Client: How does a nanobody grip a surface where acidic side chains lie among exposed hydrophobic ones? My target is an SH3 domain-containing protein from Mannheimia.

Target sequence: MKLKITVDHKGEGAFPLFKQGSKIHLGKECDRYPNWFSCEIAGYTTYVPRHFVAQGKLLCDYNPTELAVKKDEIVNLIELCYGWAIVERDKDVGWLPCDILISNI

Starting nanobody: QVQLQESGGGSVQAGGSLTLSCAASGYTLTYRTMGWFRQAPGKENEGVAAISYLGSLITYADSVKGRFTISRDNAKDTVYLRMNSLKPEDTAIYYCASWYSYDFDPERVDYWGQGTQVTVSS

Folding the sequences together gives this model.
């Protein structure tokens, strides 16, 4: 599915791939995006979906890096998760909030 | 280097069931869509089923919808295709595939398996 970007999105820096089983410390739930929690993992501070974590450990591989995009760019949908999407642009993969995405049929 | 290995193909009578498996090794499948394509003799390669990394997006070809079920187990790096109510028209070589978007475009596939034969006799 192709999606169009409705507003520029800069992203919040680059993160490594965090591996399944990594120790992770949850903080507070994000006010704007329910089911996303602040966390500390491998010396980084970022956000993680609620269902990626159990008993202080990551349940799947996770890279929280957001894709930097400009209005009217086209991306390909990979995944949906709690009001965010994993998208691809020319083999670049990253997260975007769903509220800046519309269907491009 | 990603390697995809299919198993579970074979022969079955119409109305029967088979389950295909595809095990991946040599690379992380993080954020990758996994799925199945098939090619019958004299026909073009067609998408059969696809499942996103977290399973939030699942797509089936219209010809298999309601009969086939795709699933994946990321802890085992394995994708499954349970095929029920098989018809002679399902006879093909089935290929496991890995790519990013969930669209069925064989030119966008990054990695292919070697294929497994499924034969459905009437």
């Amino acid at each position: 599915m192709k999606l169009k970007i409705t507003v520029d999105h800069k992203g919040e820096g680059a993160f490594p791939l965090f591996k399944q089983g990594s120790k992770i410390h949850l903080g507070k739930e994000c006010d704007r995006y329910p089911n996303w929690f602040s966390c500390e993992i491998a010396g980084y501070t970022t956000y993680v979906p609620r269902h990626f974590v159990a008993q202080g450990k990551l349940l799947c591989d996770y890279n929280p890096t957001e894709l930097a995009v400009k209005k009217d760019e086209i991306v390909n949908l990979i995944e949906l998760c709690y009001g965010w999407a994993i998208v691809e642009r020319d083999k670049d993969v990253g997260w975007l909030p769903c509220d800046i995405l519309i269907s491009n049929i | 280097q990603v390697q995809l290995q299919e198993s579970g193909g074979g022969s079955v009578q119409a109305g029967g069931s088979l389950t295909l498996s595809c095990a991946a090794s040599g690379y992380t499948l993080t954020y990758r869509t996994m799925g199945w394509f098939r090619q019958a003799p004299g026909k073009e390669n067609e998408g059969v089923a696809a499942i996103s990394y977290l399973g939030s997006l699942i797509t089936y070809a219209d010809s298999v919808k309601g009969r086939f079920t795709i699933s994946r187990d990321n802890a085992k790096d394995t994708v499954y295709l349970r095929m029920n109510s098989l018809k002679p028209e399902d006879t093909a070589i089935y290929y496991c595939a890995s790519w990013y978007s969930y669209d069925f475009d064989p030119e966008r596939v990054d990695y292919w398996g070697q294929g497994t034969q499924v034969t459905v006799s009437s």

Consultant: It has to cover the hydrophobic patches while giving polar partners to any carboxylates it shields from water. Initially, CDR1 lies near target Asp61 and Val93, CDR2 meets Glu79, and CDR3 reaches Leu77, Ile78 and Glu88. Numbering is sequential along each chain, with no antibody scheme. All structures and outcomes here are computed rather than measured.

Client: The first step is Leu54Asn in the binder. Does it retain, exceed or fall short of the starting binding?

Consultant: It is predicted to fall far short. Leu54 in CDR2 rests against target Phe52, Glu79 and Cys81, and its backbone hydrogen-bonds to Glu79. With asparagine, no reliable binding arrangement emerges, probably because a polar amide suits that largely hydrophobic patch poorly. The starting sequence remains the working design.

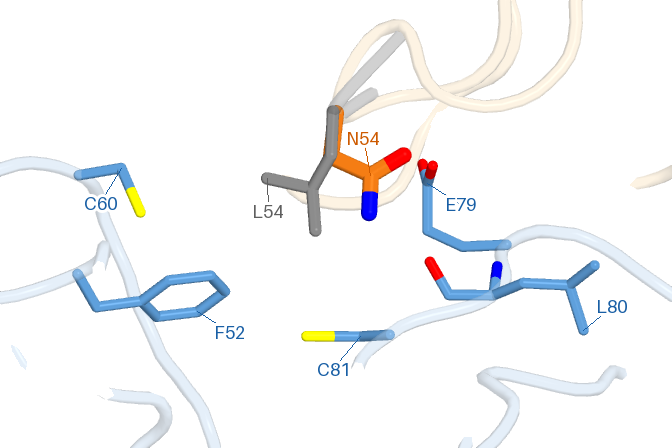
Leu54Asn is laid onto the earlier pose, with the old side chain gray, the new one orange, and target residues including Phe52, Glu79 and Cys81 blue. Each close-up shows one of several predicted models, with close polar atoms joined by dashes; the text goes by what most predictions agree on, which may be fewer bonds.

Client: I'm deciding whether to order Tyr27Phe. Does it bind better or worse?

Consultant: Better, by prediction. This CDR1 position has no lasting target contact with or without its hydroxyl. Elsewhere, binder Tyr102 gains a backbone-to-backbone hydrogen bond with target Leu77, but the contacts do not explain how the replacement would cause that. Phe27 joins the working design.

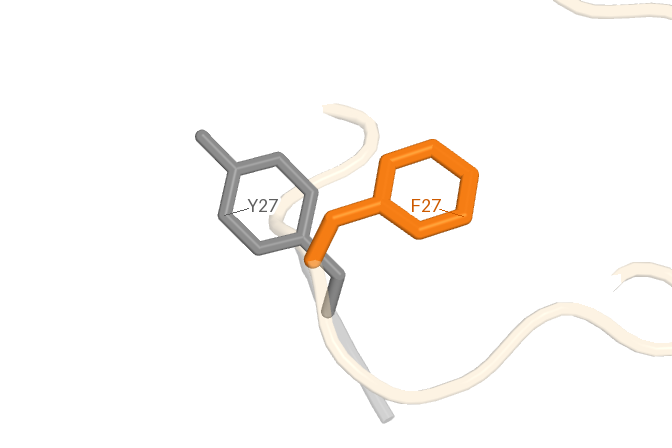
Tyr27Phe is shown with no target residue close enough to draw.

Client: What would you expect from Thr33Val and Tyr53Asn together?

Consultant: Expect much weaker binding. Thr33 in CDR1 only grazes target Ile78, while Tyr53 in CDR2 hydrogen-bonds to the backbone of target Asp61 and, through its own backbone, to Glu79. The variant cannot be placed with confidence. This step cannot divide the blame, and neither replacement is kept.

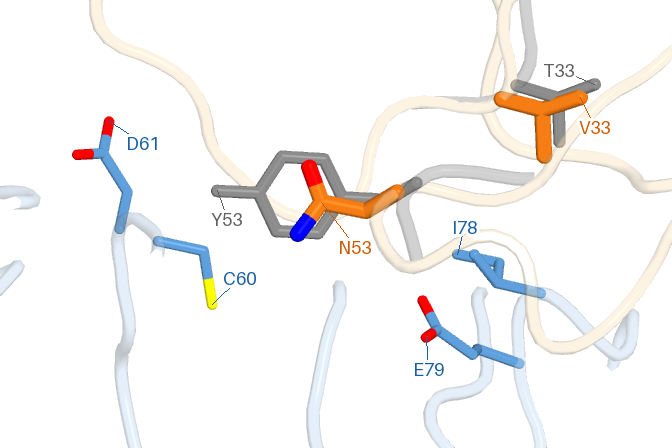
Thr33Val and Tyr53Asn appear with target Cys60, Asp61, Ile78 and Glu79.

Client: What is the expected affinity change for Tyr53Asp?

Consultant: A large predicted decrease, with no dependable model of the complex. Aspartate is probably too short to reach the target Asp61 backbone as tyrosine does, and it would bring negative charge near both Asp61 and Glu79. Tyr53 stays.

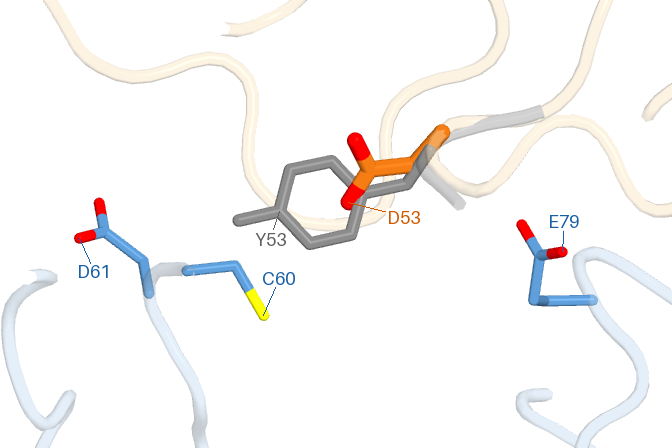
Tyr53Asp is shown beside target Cys60, Asp61 and Glu79.

Client: Rate Tyr31His as positive, negative or null for affinity.

Consultant: Strongly negative, the prediction says. Tyr31 in CDR1 lies against target Asn63, Ile86, Val93 and Trp95, hydrogen-bonding to Trp95 and the Asn63 backbone. Histidine keeps contact with Ile86 and Val93 but loses the hydrogen bonds. Its smaller ring apparently cannot serve the hydrophobic and polar partners at once, so tyrosine remains.

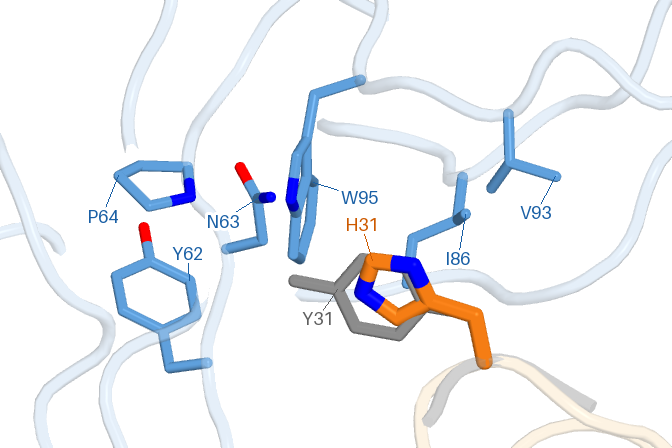
Tyr31His appears with target Asn63, Ile86, Val93 and Trp95.

Client: Does Tyr102Phe retain, exceed or fall short of the working design's binding?

Consultant: It roughly retains it, as modelled. Tyr102 in CDR3 leans on target Met1 and Leu77 and pairs its backbone with Leu77. Phenylalanine loses that packing but forms backbone hydrogen bonds with both residues. The backbone of binder Ser101 gains a bond to target Glu88, while binder Asp103 loses its bond to Met1. The hydroxyl seems dispensable, but with no clear gain, Tyr102 stays.

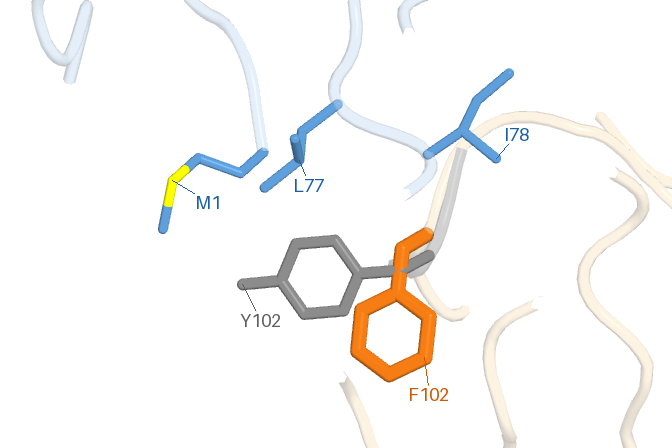
Tyr102Phe is shown with target Met1, Leu77 and Ile78.

Client: If I order Ser101Leu, should it bind better or worse?

Consultant: Worse; predicted binding drops sharply. Ser101 in CDR3 sits against target Asn76, and the leucine variant finds no convincing fit. Its bulk may crowd the place where the loop meets the target strand. The working design is unchanged.

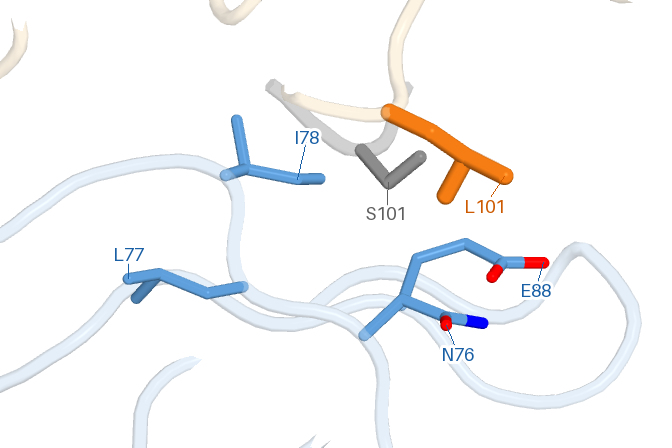
Ser101Leu appears beside target Asn76, Leu77, Ile78 and Glu88.

Client: What would you expect if Thr30Asn were applied?

Consultant: Expect far weaker binding. Thr30 in CDR1 nestles against target Leu17 and Asp61, whereas asparagine only brushes those residues and Tyr62. Threonine's branched shape and methyl group probably fill this spot better than a flat, polar amide. Thr30 is kept.

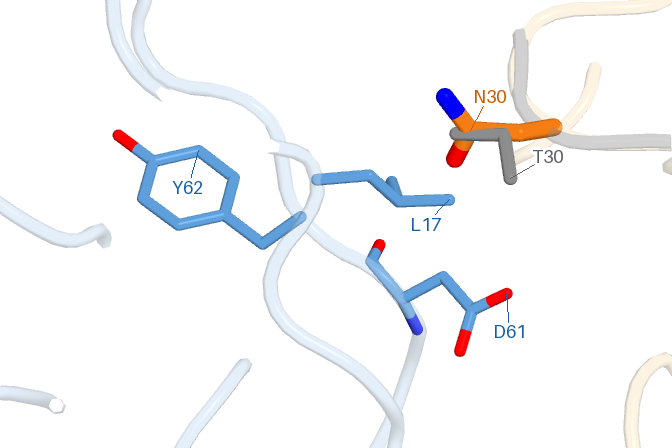
Thr30Asn is shown with target Leu17, Asp61 and Tyr62.

Client: What affinity change is expected for Leu54Gly?

Consultant: A steep computed decrease, and the binder's placement becomes uncertain. Glycine removes the side chain that covers target Phe52 and Cys81, and may loosen the backbone that bonds to Glu79. Together with the asparagine result, this suggests a need for hydrophobic bulk. Leu54 stays.

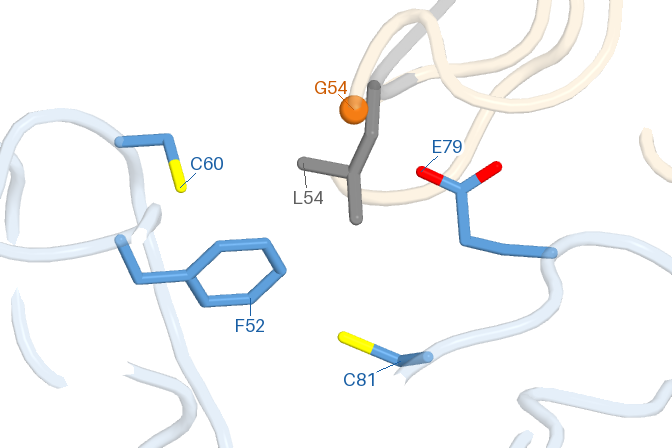
Leu54Gly appears with target Phe52, Cys60, Glu79 and Cys81.

Client: How do you rate Tyr53His: positive, negative or null?

Consultant: Negative for predicted affinity, by a wide margin, with no trustworthy pose. Histidine is aromatic but shorter than tyrosine, so it probably misses the target Asp61 backbone. Insufficient reach would also fit the aspartate and asparagine variants. Tyr53 remains.

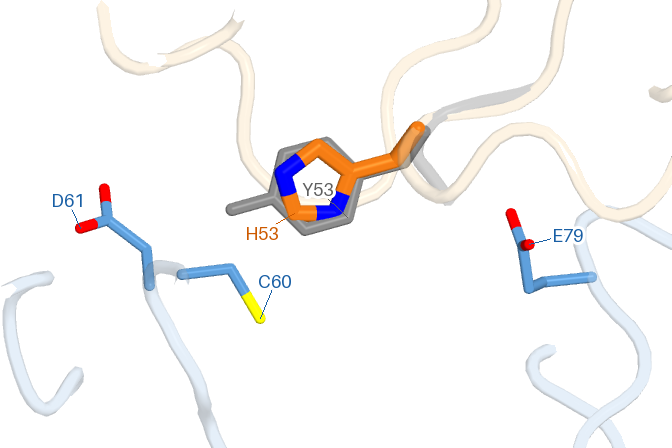
Tyr53His is shown near target Cys60, Asp61 and Glu79.

Client: Does Thr33Arg match, exceed or fall short of the working design?

Consultant: Its modelled binding falls far short. Where threonine hardly meets target Ile78, arginine hydrogen-bonds to that residue's backbone, but binder Tyr102 loses its packing against target Leu77. Accommodating a long, charged side chain may cost more than the new bond returns. Thr33 stays.

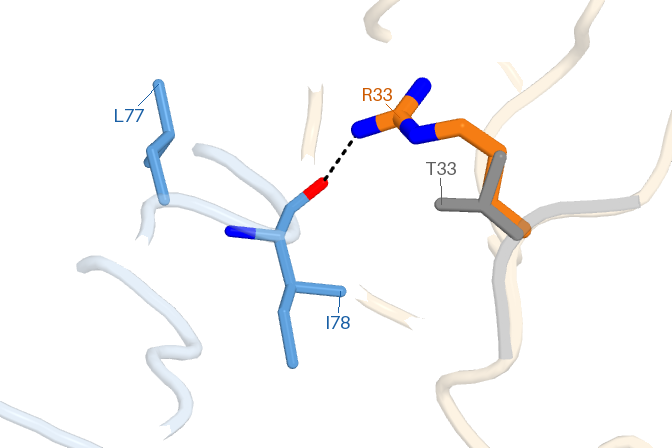
Thr33Arg appears beside target Leu77 and Ile78.

Client: I'm considering ordering Tyr31Asp. Better or worse?

Consultant: Much worse for predicted binding, and no credible complex emerges. Aspartate has no ring to cover target Ile86 and Val93, and probably cannot reach tyrosine's hydrogen-bond partners, Asn63 and Trp95. As with histidine, a smaller polar residue seems inadequate. Tyr31 is retained.

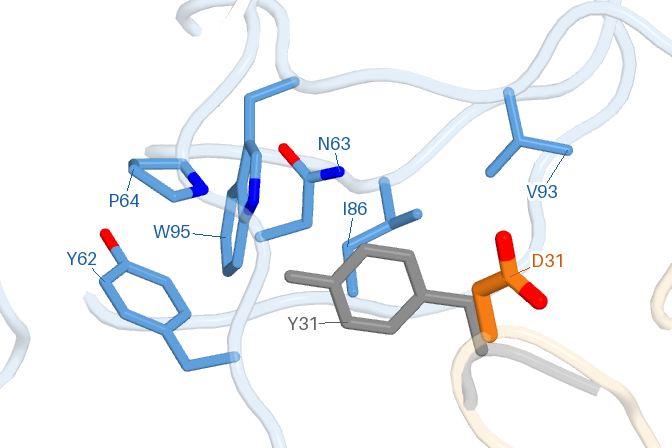
Tyr31Asp is laid onto the earlier pose beside target Asn63, Ile86, Val93 and Trp95.

Client: What should I expect from Tyr100Arg with Ser101Thr?

Consultant: Expect stronger binding, probably. Tyr100 in CDR3 lies against target Ile78, Glu88 and Val93. Arginine preserves those contacts and adds a salt bridge to Glu88, while Thr101 keeps serine's contact with Asn76 and also meets Glu88. Elsewhere, the backbones of binder Gly55 and Tyr102 gain hydrogen bonds to target Glu79 and Met1, respectively, though CDR1 gives up some contacts, including Tyr31's bond to target Trp95.

Charge pairing and an extra methyl group could both help, so neither replacement gets sole credit. Both enter the working design.

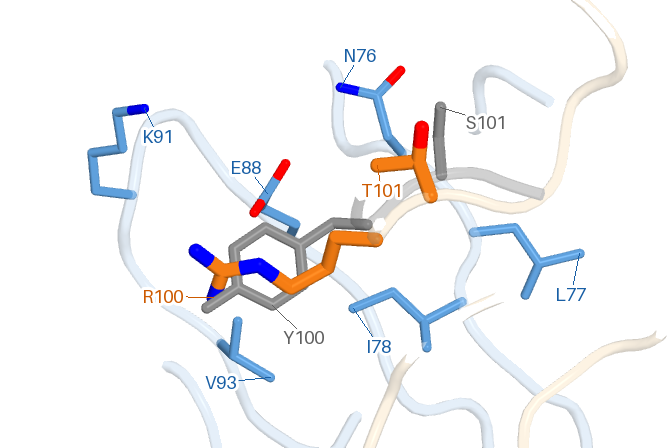
Tyr100Arg and Ser101Thr are shown with target Asn76, Ile78, Glu88 and Val93.

Client: What is the expected affinity change for Arg108Ser?

Consultant: A predicted increase. Arg108 in CDR3 forms a salt bridge with target Glu88 in the starting complex, but in the working design it sits near the positively charged target Lys2. Serine makes no persistent contact, so relief of repulsion is a plausible reason. Binder Tyr31 and Thr101 also gain contact with target Ile78, while Arg100 loses packing but keeps its salt bridge, and binder Tyr53 loses its backbone bond to target Glu79. Ser108 is carried forward.

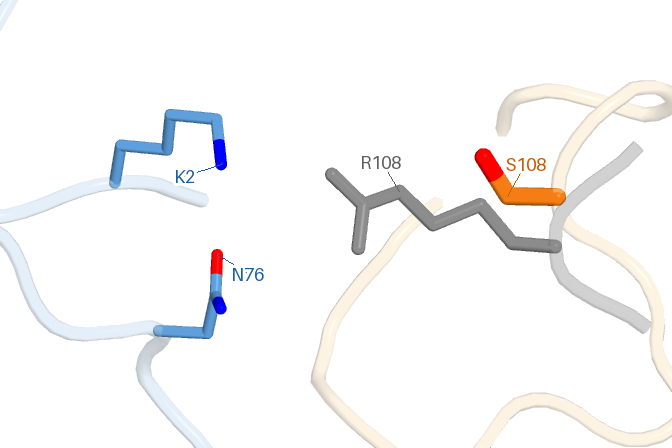
Arg108Ser appears with target Lys2 and Asn76.

Client: Rate Ser52Tyr for affinity.

Consultant: Strongly negative, as computed. Ser52 in CDR2 hydrogen-bonds to target Glu79, and the tyrosine variant has no well-defined placement. The ring carries its hydroxyl much farther out, probably overshooting the carboxylate and crowding the loop. Ser52 stays.

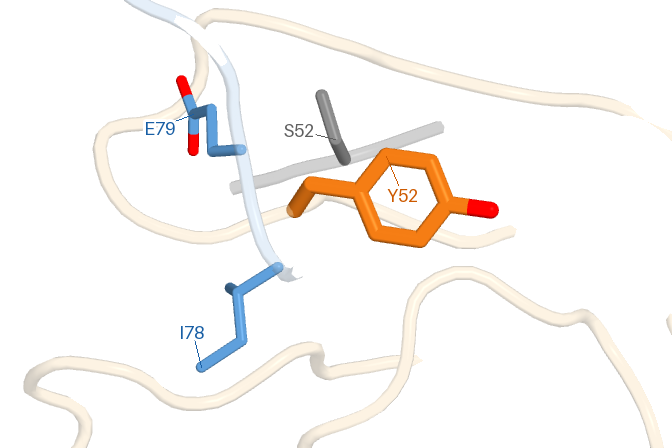
Ser52Tyr is shown beside target Ile78 and Glu79.

Client: Does Tyr102Arg retain, exceed or fall short of the current binding?

Consultant: It is predicted to fall far short. Tyr102 pairs its backbone with target Met1 and Leu77, whereas arginine merely skims them. Some contacts appear elsewhere, but binder Tyr31 and Thr101 lose their packing against target Ile78. Since phenylalanine is tolerated in an earlier step, an aromatic ring may help hold this backbone in position. Tyr102 remains.

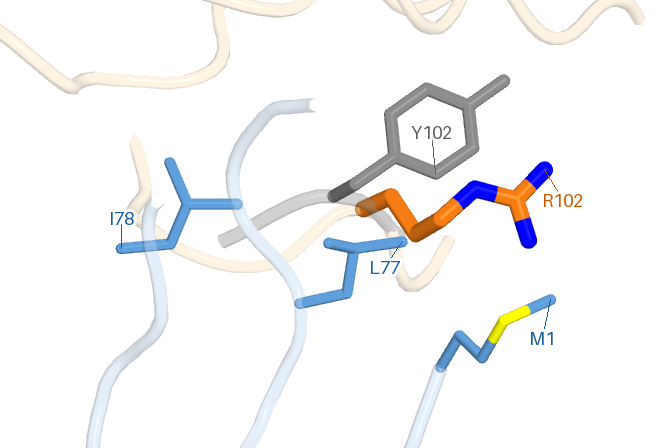
Tyr102Arg appears with target Met1, Leu77 and Ile78.

Client: And if I order Arg100Lys, does it bind better or worse?

Consultant: Worse; predicted binding drops. Lysine keeps the positive charge but loses arginine's salt bridge to target Glu88, making only glancing contact there and at Ile78. Binder Tyr31 and Thr101 also lose their packing against Ile78. Arginine's longer reach and broad guanidinium group probably suit this geometry better, and Arg100 stays.

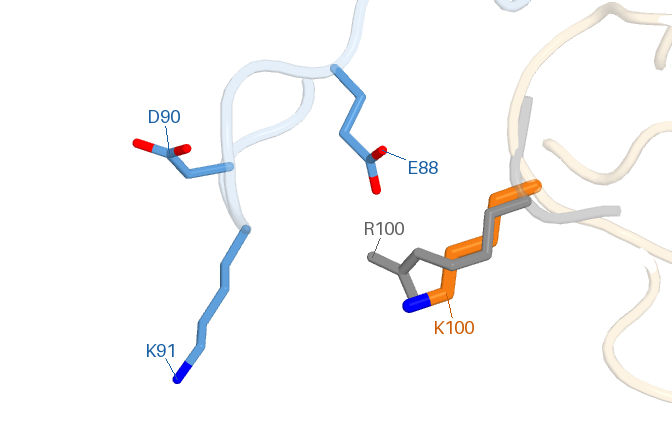
Arg100Lys is shown with target Glu88, Asp90 and Lys91.

Client: Which design comes out best overall?

Consultant: The one carrying Tyr27Phe, Tyr100Arg, Ser101Thr and Arg108Ser. Its predicted binding is far better than the starting nanobody's, and its interface is modelled with confidence.

Final sequence: QVQLQESGGGSVQAGGSLTLSCAASGFTLTYRTMGWFRQAPGKENEGVAAISYLGSLITYADSVKGRFTISRDNAKDTVYLRMNSLKPEDTAIYYCASWRTYDFDPESVDYWGQGTQVTVSS

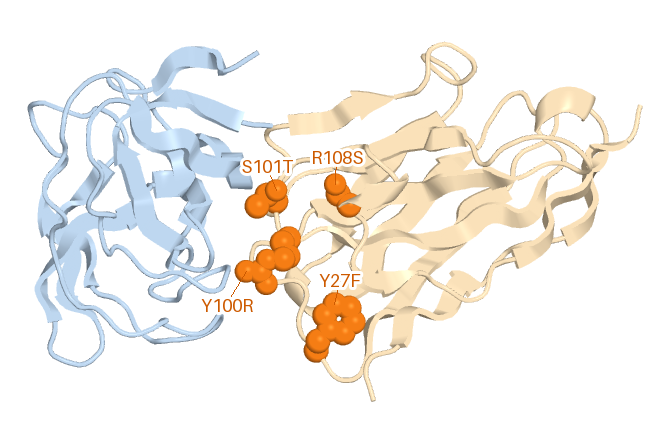
The whole final complex shows the target in pale blue and the binder in pale orange, with side chains that differ from the start as orange spheres.

Client: So what does this target want from a binder?

Consultant: The predictions favor a CDR2 that surrounds target Glu79 with hydrogen bonds, from Ser52, Ser56 and the backbones of Leu54 and Gly55. Beside these, they favor hydrophobic leucine at binder position 54 against target Phe52, and tyrosine at 53 to reach the target Asp61 backbone. In CDR1, they favor compact Thr30 against target Asp61, and Tyr31 covering target Ile86 and Val93 while bonding to the Asn63 backbone.

In CDR3, the preferred combination is arginine at 100 paired with target Glu88, a small residue such as threonine at 101, and an aromatic residue at 102 whose backbone pairs with target Met1 and Leu77. Away from direct contact, phenylalanine is favored at 27 and neutral serine at 108.

The predictions argue against bulky replacements at binder positions 33, 52 and 101, shorter polar substitutes for Tyr31 or Tyr53, loss of hydrophobic bulk at 54, asparagine at 30, arginine at 102, and positive charge near target Lys2.